The binder covers a patch on a glutaredoxin domain-containing protein from diatoms (Bacillariophyta), where a loop bearing tryptophan and proline lies among charged helices.

Target: MYHSLFIATLLSSCSAFAPSSTSIQRHATPSNVVVIGAPSHVRHSTQLSMSATNDKIQSLVDENPVLLFMKGSKLFPQCGFSNTACQILQSYNIDFHTVDVLADDEVRQGVKVFSDWPTIPQLYVCGEFIGGSDIMIEMYQSGELGEMIEKAKADMM

Starting binder, a 65-residue minibinder: QSPTYRERMAVLREFFEQYPDVPPEEARRLLREYIEERFPDHLDPYAQYFDEDVDIDILREAALR

Backbone model:
Amino acid sequence: MYHSLFIATLLSSCSAFAPSSTSIQRHATPSNVVVIGAPSHVRHSTQLSMSATNDKIQSLVDENPVLLFMKGSKLFPQCGFSNTACQILQSYNIDFHTVDVLADDEVRQGVKVFSDWPTIPQLYVCGEFIGGSDIMIEMYQSGELGEMIEKAKADMM
Amino acid sequence: QSPTYRERMAVLREFFEQYPDVPPEEARRLLREYIEERFPDHLDPYAQYFDEDVDIDILREAALR
């Protein structure tokens, strides 16, 4: 299924950085009085929530061995594609975690960027993005998904 | 039976090569029309790509890759 071959992008150069807070706002003194040593609170206004959303998605992916982003819930799927994905996973008789993207639009759009995949649903197994409903159907029919789920069960303990 | 993911992306590549400058809102409608014309009796394998919730920019990149 995968080209298995271009994992080389995970460079070991992602060394641990501990960025210190440097958002120091200069105090604008009215006349000519300068308060030396006072911290600045400038440039902490990154309002884009992409990094926060990515962190949330990454945490979900890391914490859940079998994770499905879907429209609706397990009990009430709101899209035929999400229903199909859910049905396939339920056939394996496992506990899998679902995220209803209709409840959080930032996750709904952000997960598409996170995985570089344009549609919902999205399946993650052991931290790896697997695909959407069409790929799940192919892997279900071939048995590959079942084997992948069995390995993930060991991680659910 | 159903086309594979690669076969589906090849069809989408044909579309995006013909319509390189279409805004996302128009692309969804045009893609539906393109698929309907090309596969009048087999629309279902492609329905997910012109759904309202599709990120067209990411779809385009995937198809042109």
């Amino acid at each position: 299924m995968y080209h298995s071959l271009f994992i080389a992008t995970l460079l070991s150069s992602c060394s641990a950085f501990a960025p210190s807070s440097t958002s120091i706002q200069r105090h604008a003194t009215p006349s000519n009085v300068v308060v030396i040593g006072a911290p600045s609170h400038v440039r902490h206004s990154t309002q884009l929530s992409m990094s926060a959303t990515n962190d949330k998605i990454q945490s979900l992916v890391d914490e859940n061995p079998v994770l499905l982003f879907m429209k609706g819930s397990k009990l009430f799927p709101q899209c035929g594609f999400s229903n199909t994905a859910c049905q396939i996973l339920q056939s394996y008789n496992i506990d899998f975690h679902t995220v209803d993207v209709l409840a959080d639009d930032e996750v709904r759009q952000g997960v598409k960027v996170f995985s570089d995949w344009p549609t919902i649903p999205q399946l993650y197994v052991c931290g790896e993005f697997i695909g959407g409903s069409d790929i799940m159907i192919e892997m279900y029919q071939s048995g590959e998904l079942g084997e992948m789920i069995e390995k993930a069960k060991a991680d659910m303990m | 039976q159903s086309p594979t993911y690669r076969e589906r992306m090849a069809v989408l590549r044909e579309f995006f090569e013909q319509y390189p400058d279409v805004p996302p809102e128009e692309a969804r409608r045009l893609l539906r029309e393109y698929i309907e014309e090309r596969f009048p009796d087999h629309l279902d394998p492609y329905a997910q790509y012109f759904d309202e919730d599709v990120d067209i920019d990411i779809l385009r990149e995937a198809a042109l890759r």

All structures and binding changes here come from computation, not from laboratory measurement. Each candidate is built on and compared with the reference, the best design so far.

## Candidate 1

Problem: On binder helix 4, Ile58 nestles against target Lys112, Val113, Asp116, Trp117 and Pro118, while Leu59 rests on Pro118. What does Ile58Ala/Leu59Glu do?

Solution: The pair is predicted to be strongly deleterious, with no reliable binding arrangement. Lost nonpolar contact is a likely cause, though the mutations cannot be judged separately.

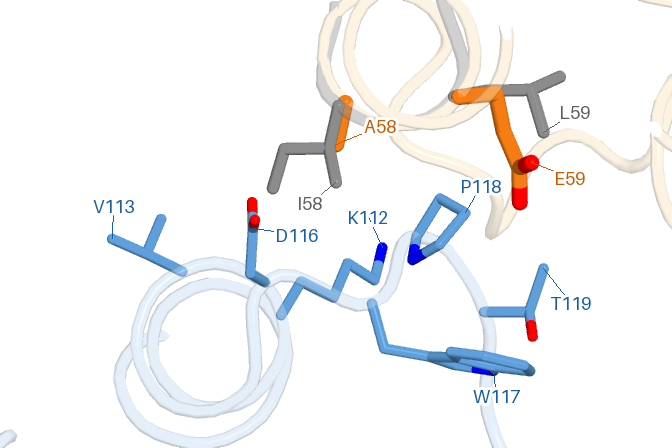
Ile58Ala/Leu59Glu near target Val113, Trp117 and Pro118, with old side chains gray, new ones orange and target residues blue. Dashes in these pictures mark polar contacts in a single prediction; the text counts only contacts that most of the models share.

## Candidate 2

Problem: How does Ile58Trp alone fare in that same niche?

Solution: It is predicted to be strongly deleterious, leaving the binder's placement uncertain. The indole ring is probably too bulky.

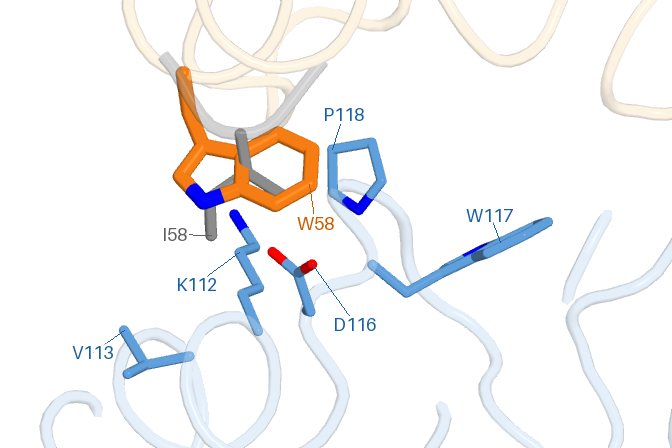
Ile58Trp beside target Lys112, Val113 and Trp117.

## Candidate 3

Problem: Binder Tyr49, on helix 3, hydrogen-bonds to target Asp134, and loop residue Asp51 forms a salt bridge with target Lys71. What follows from Tyr49Asn/Asp51Asn?

Solution: A strongly deleterious effect is predicted, and no convincing complex emerges. Asparagine lacks tyrosine's reach and aspartate's charge; either loss could matter.

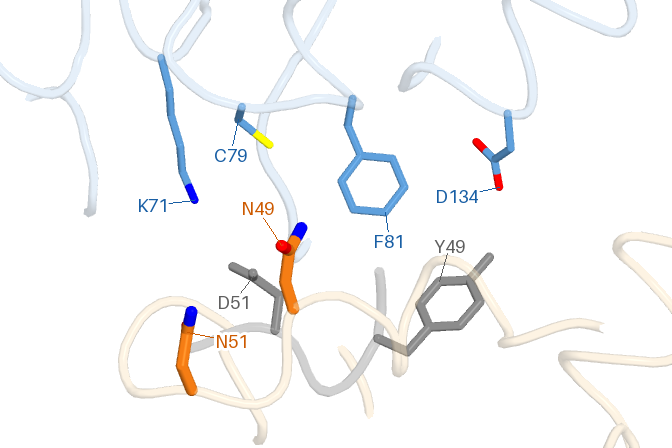
Tyr49Asn/Asp51Asn with target Lys71 and Asp134.

## Candidate 4

Problem: Arg8, on binder helix 1, forms a salt bridge with target Asp134. What about Arg8Tyr?

Solution: This is predicted to be deleterious. The binder shifts and tyrosine only grazes Asp134, suggesting that the positive charge is useful.

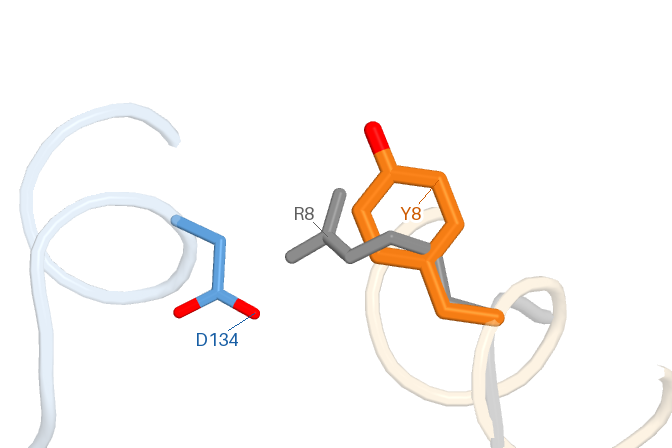
Arg8Tyr beside target Asp134.

## Candidate 5

Problem: Binder Leu59 lies against target Pro118. How does Leu59Tyr compare?

Solution: The mutation is predicted to be strongly deleterious, with no dependable placement. Leucine's compact, nonpolar shape may suit the proline better than a long, polar-tipped ring.

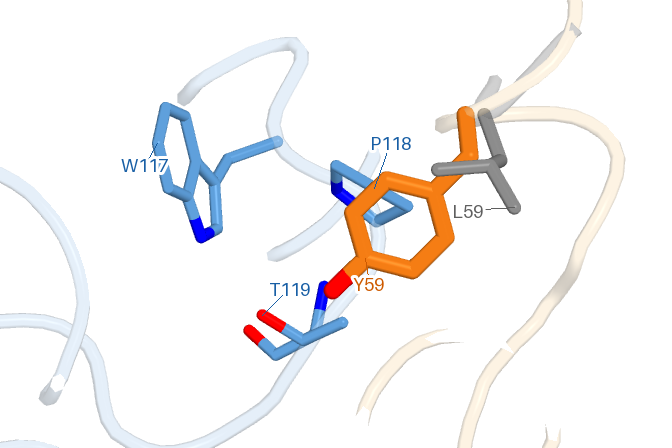
Leu59Tyr near target Trp117 and Pro118.

## Candidate 6

Problem: Binder Arg6 has no lasting target contact, while loop residue Asp55 leans on target Pro118, their backbones hydrogen-bonded. What does Arg6Gln/Asp55Tyr do?

Solution: Together they are predicted to be strongly deleterious, and the docking becomes uncertain. Tyrosine may disturb the backbone pairing, but Arg6Gln could also contribute.

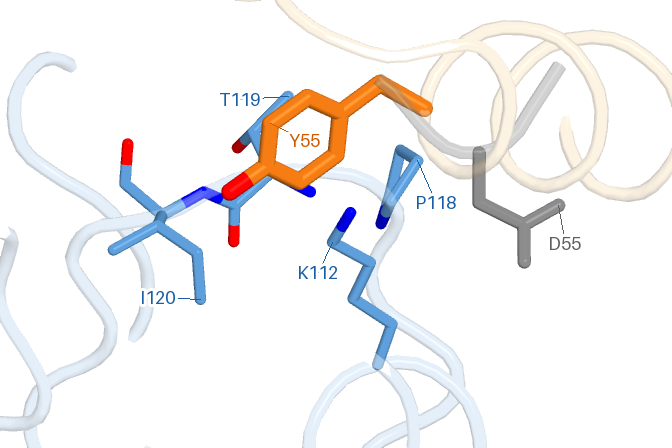
Asp55Tyr near target Pro118 and Thr119.

## Candidate 7

Problem: What happens when Tyr49His replaces the binder tyrosine that hydrogen-bonds to target Asp134?

Solution: The change is predicted to be deleterious, without a trustworthy pose. Histidine, like asparagine, may be too short to keep the bond.

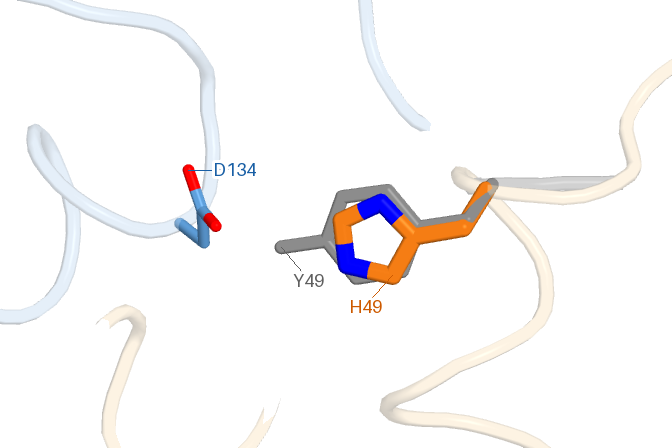
Tyr49His beside target Asp134.

## Candidate 8

Problem: Gln48, on binder helix 3, touches target Phe81 and Asp134. What is the effect of Gln48Gly?

Solution: It is predicted to be deleterious, with the binder's position unresolved. Glycine offers no side chain for packing and may loosen the helix.

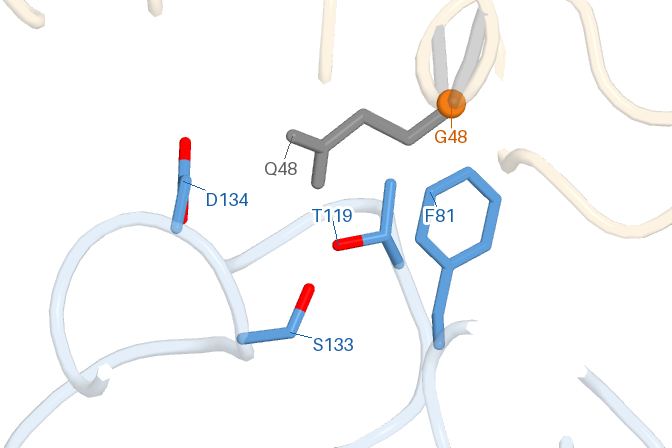
Gln48Gly near target Phe81 and Asp134.

## Candidate 9

Problem: Tyr5, on binder helix 1, rests against target Trp117. How does Tyr5His fare?

Solution: Tyr5His is predicted to be beneficial and enters the reference. The binder shifts, and His5 keeps Trp117, touches Ile135, hydrogen-bonds to Asp134 and makes a backbone hydrogen bond with Glu138. Binder Met9 and Ala62 also reach Trp117. The smaller polar ring probably fits this acidic edge better.

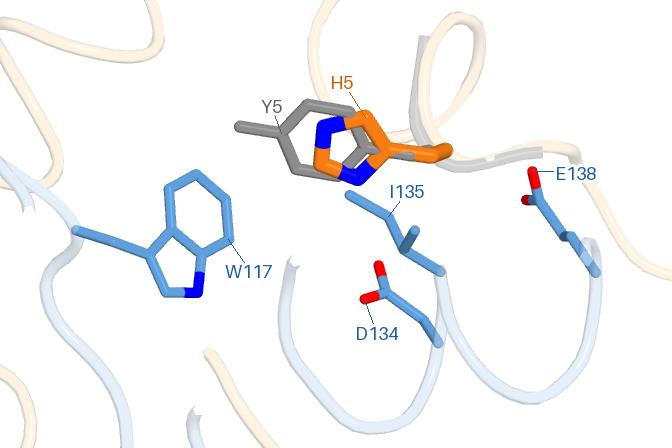
Tyr5His among target Trp117, Asp134, Ile135 and Glu138.

## Candidate 10

Problem: Binder Arg8 now only brushes target Asp134, and Gln48 lies against Phe81. What does Arg8Lys/Gln48Glu bring?

Solution: The pair is predicted to be beneficial, and both are carried forward. Lys8 restores the salt bridge to Asp134. Glu48 keeps Phe81 and hydrogen-bonds to Ser133, while binder Tyr49 gains contact with Thr119. These gains apparently outweigh placing Glu48 near the equally negative Asp134, though neither mutation can claim the credit alone.

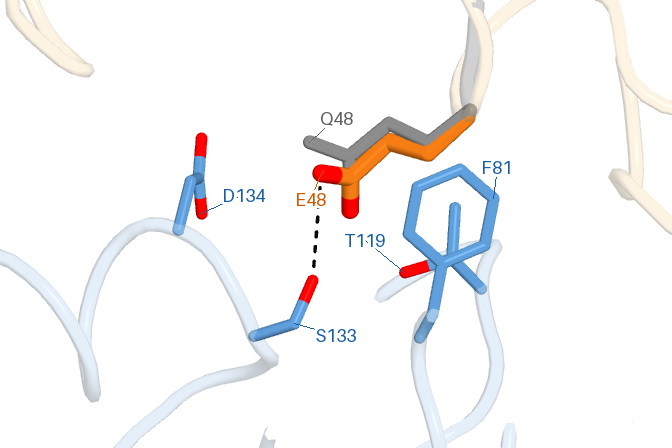
Gln48Glu with target Phe81, Ser133 and Asp134.

## Candidate 11

Problem: Binder Ala47, on helix 3, skims target Phe81, and Ile58 fills its niche by Val113 and Trp117. What about Ala47Arg/Ile58Phe?

Solution: The combination is predicted to be strongly deleterious, yielding no credible complex. Crowding at position 58 would echo the tryptophan result, but the arginine may share responsibility.

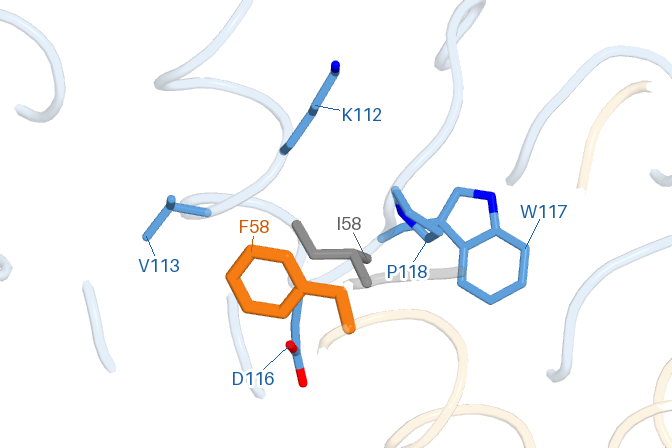
Ile58Phe beside target Val113, Trp117 and Pro118.

## Candidate 12

Problem: Binder Ile58 sits in the target's Lys112 to Pro118 niche, and Leu59 touches Pro118. How does Ile58Met/Leu59Met compare?

Solution: Although both stay nonpolar, the pair is predicted to be strongly deleterious. Met59 keeps Pro118, and Met58 keeps Lys112, Asp116 and Pro118 but loses Val113 and Trp117. Branched shape may matter as much as hydrophobicity here.

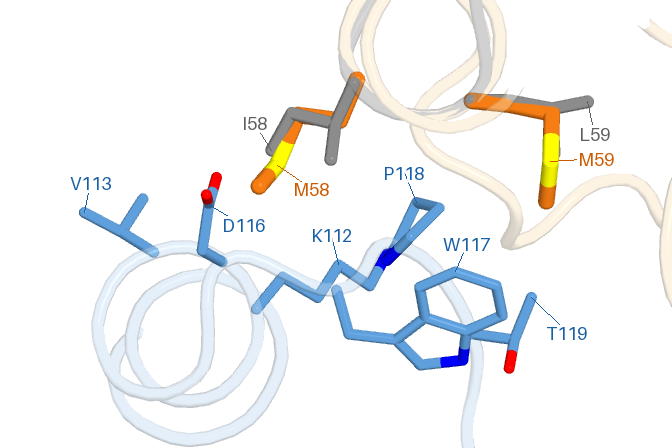
Ile58Met/Leu59Met near target Val113, Trp117 and Pro118.

## Candidate 13

Problem: Phe50, on binder helix 3, makes no consistent target contact. What does Phe50Leu do?

Solution: It is predicted to be beneficial and joins the reference. Leu50 also stays off the target, but the binder shifts: Glu48 hydrogen-bonds to the backbone of Ser133 and Asp134, and Tyr49 settles against Asp134. The effect seems indirect, perhaps through repacking of helix 3.

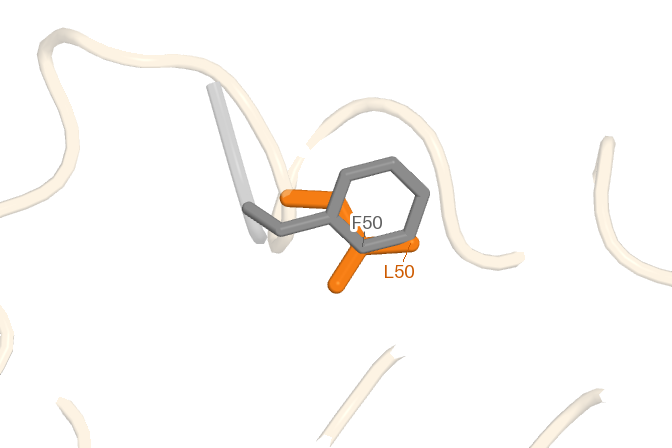
Phe50Leu, with no target residue close enough to draw.

## Candidate 14

Problem: Met9, on binder helix 1, lies against target Trp117. What follows from Met9Gln?

Solution: A deleterious effect is predicted. Gln9 hardly reaches Trp117, the binder moves, and the contacts just gained by Glu48 and Tyr49 disappear. A polar amide is probably a poorer partner for the indole.

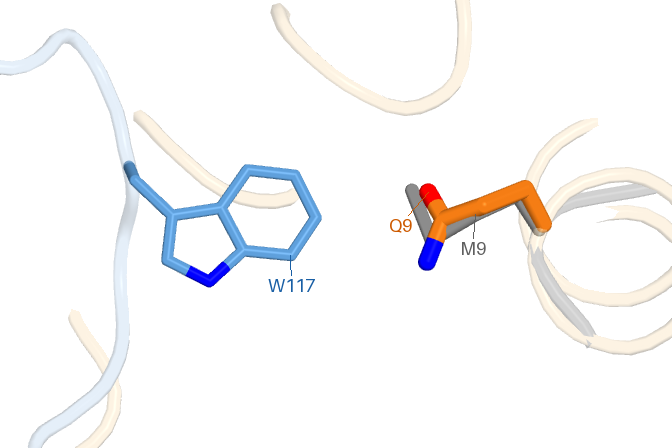
Met9Gln beside target Trp117.

## Candidate 15

Problem: Binder His5 contacts target Trp117, Asp134, Ile135 and Glu138. Loop residue Asp53 forms salt bridges with Lys71, Arg108 and Lys112, plus a backbone hydrogen bond with Lys112. What does His5Trp/Asp53Leu do?

Solution: It is predicted to be strongly deleterious, with no secure docking. Leucine cannot balance the positive cluster, and tryptophan may crowd the histidine's site; their shares are unknown.

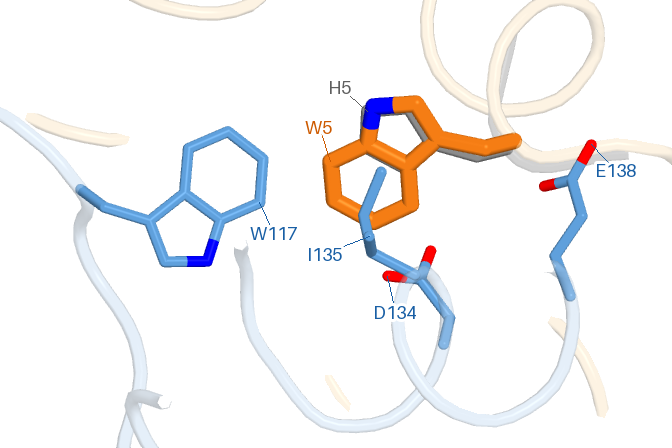
His5Trp near target Trp117, Asp134 and Glu138.

## Candidate 16

Problem: Val54, in a binder loop, touches target Pro118 and Thr119. How does Val54Ala fare?

Solution: The mutation is predicted to be neutral and is not kept. The binder shifts and alanine only brushes both residues, so this packing seems dispensable.

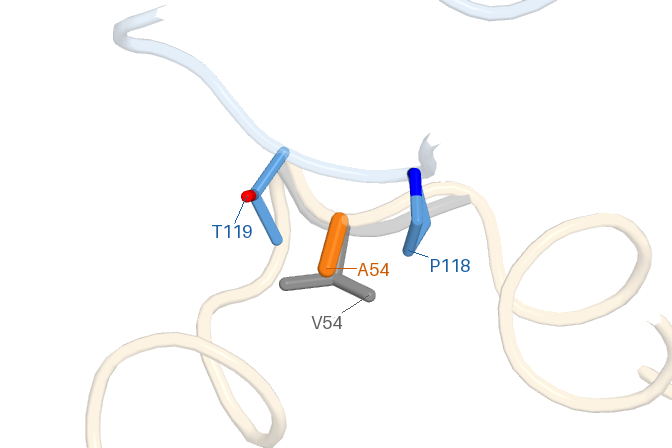
Val54Ala beside target Pro118 and Thr119.

## Candidate 17

Problem: In the binder's loops, Thr4 grazes target Glu138 and Glu52 has no stable contact. What about Thr4Ser/Glu52Pro?

Solution: This pair is predicted to be neutral, so the reference stands. Ser4 still grazes Glu138 and Pro52 stays clear, consistent with peripheral roles. The binder shifts, Tyr49 and Val54 lose packing on Asp134 and Pro118 respectively, and binder Glu61 nears target Asp116, all without evident cost.

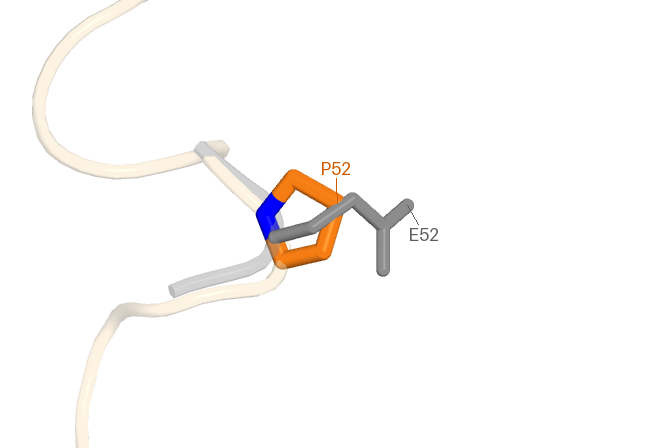
Glu52Pro, with no target residue near enough to show.

## Candidate 18

Problem: Binder Asp51 pairs with target Lys71. What is the effect of Asp51Phe?

Solution: It is predicted to be strongly deleterious, and no reliable pose remains. As with asparagine, the charge is gone, which suggests that the salt bridge matters.

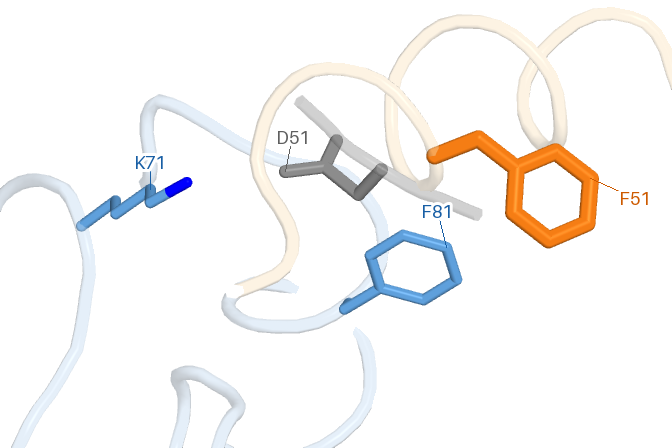
Asp51Phe near target Lys71 and Phe81.

## Candidate 19

Problem: Ala62, on binder helix 4, touches target Trp117. What does Ala62Arg do?

Solution: Ala62Arg is predicted to be neutral and is left out. Arg62 keeps Trp117, hydrogen-bonds to the Asp116 backbone and, like binder Arg65, forms a salt bridge with Asp116. However, the binder shifts, Glu61 nears that same acid, Met9 and Tyr49 leave Trp117, and Val54 leaves Pro118. Gains and losses plausibly cancel.

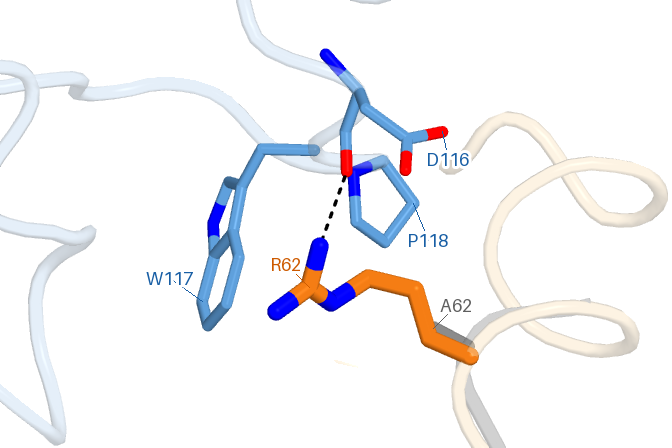
Ala62Arg beside target Asp116 and Trp117.

## What the target wants

The best design is candidate 13, carrying Tyr5His/Arg8Lys/Gln48Glu/Phe50Leu, and is predicted to bind far better than the start.

Final binder: QSPTHREKMAVLREFFEQYPDVPPEEARRLLREYIEERFPDHLDPYAEYLDEDVDIDILREAALR

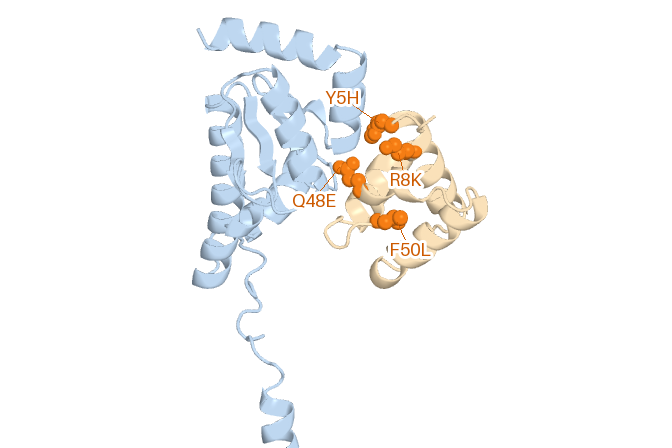
The final complex, with the target pale blue, the binder pale orange and mutated side chains as orange spheres.

Around target Trp117 and Pro118, the predictions favor nonpolar side chains of moderate size: binder Ile58, Leu59 and Met9, with the Asp55 backbone bonded to Pro118. Facing target Lys71, Arg108 and Lys112, they favor the acids Asp51 and Asp53, although Asp53 is never changed alone.

Around target Asp134, they favor histidine at binder position 5, a positive charge at 8 and tyrosine at 49, with Glu48 reaching Phe81 and Ser133 and leucine behind the interface at 50. Positions 4, 52, 54 and 62 appear tolerant of the substitutions tried.

The predictions argue against large aromatic rings at 58 or 59, glycine at 48, a shorter side chain at 49, a polar amide at 9, and loss of the charge at 8 or 51.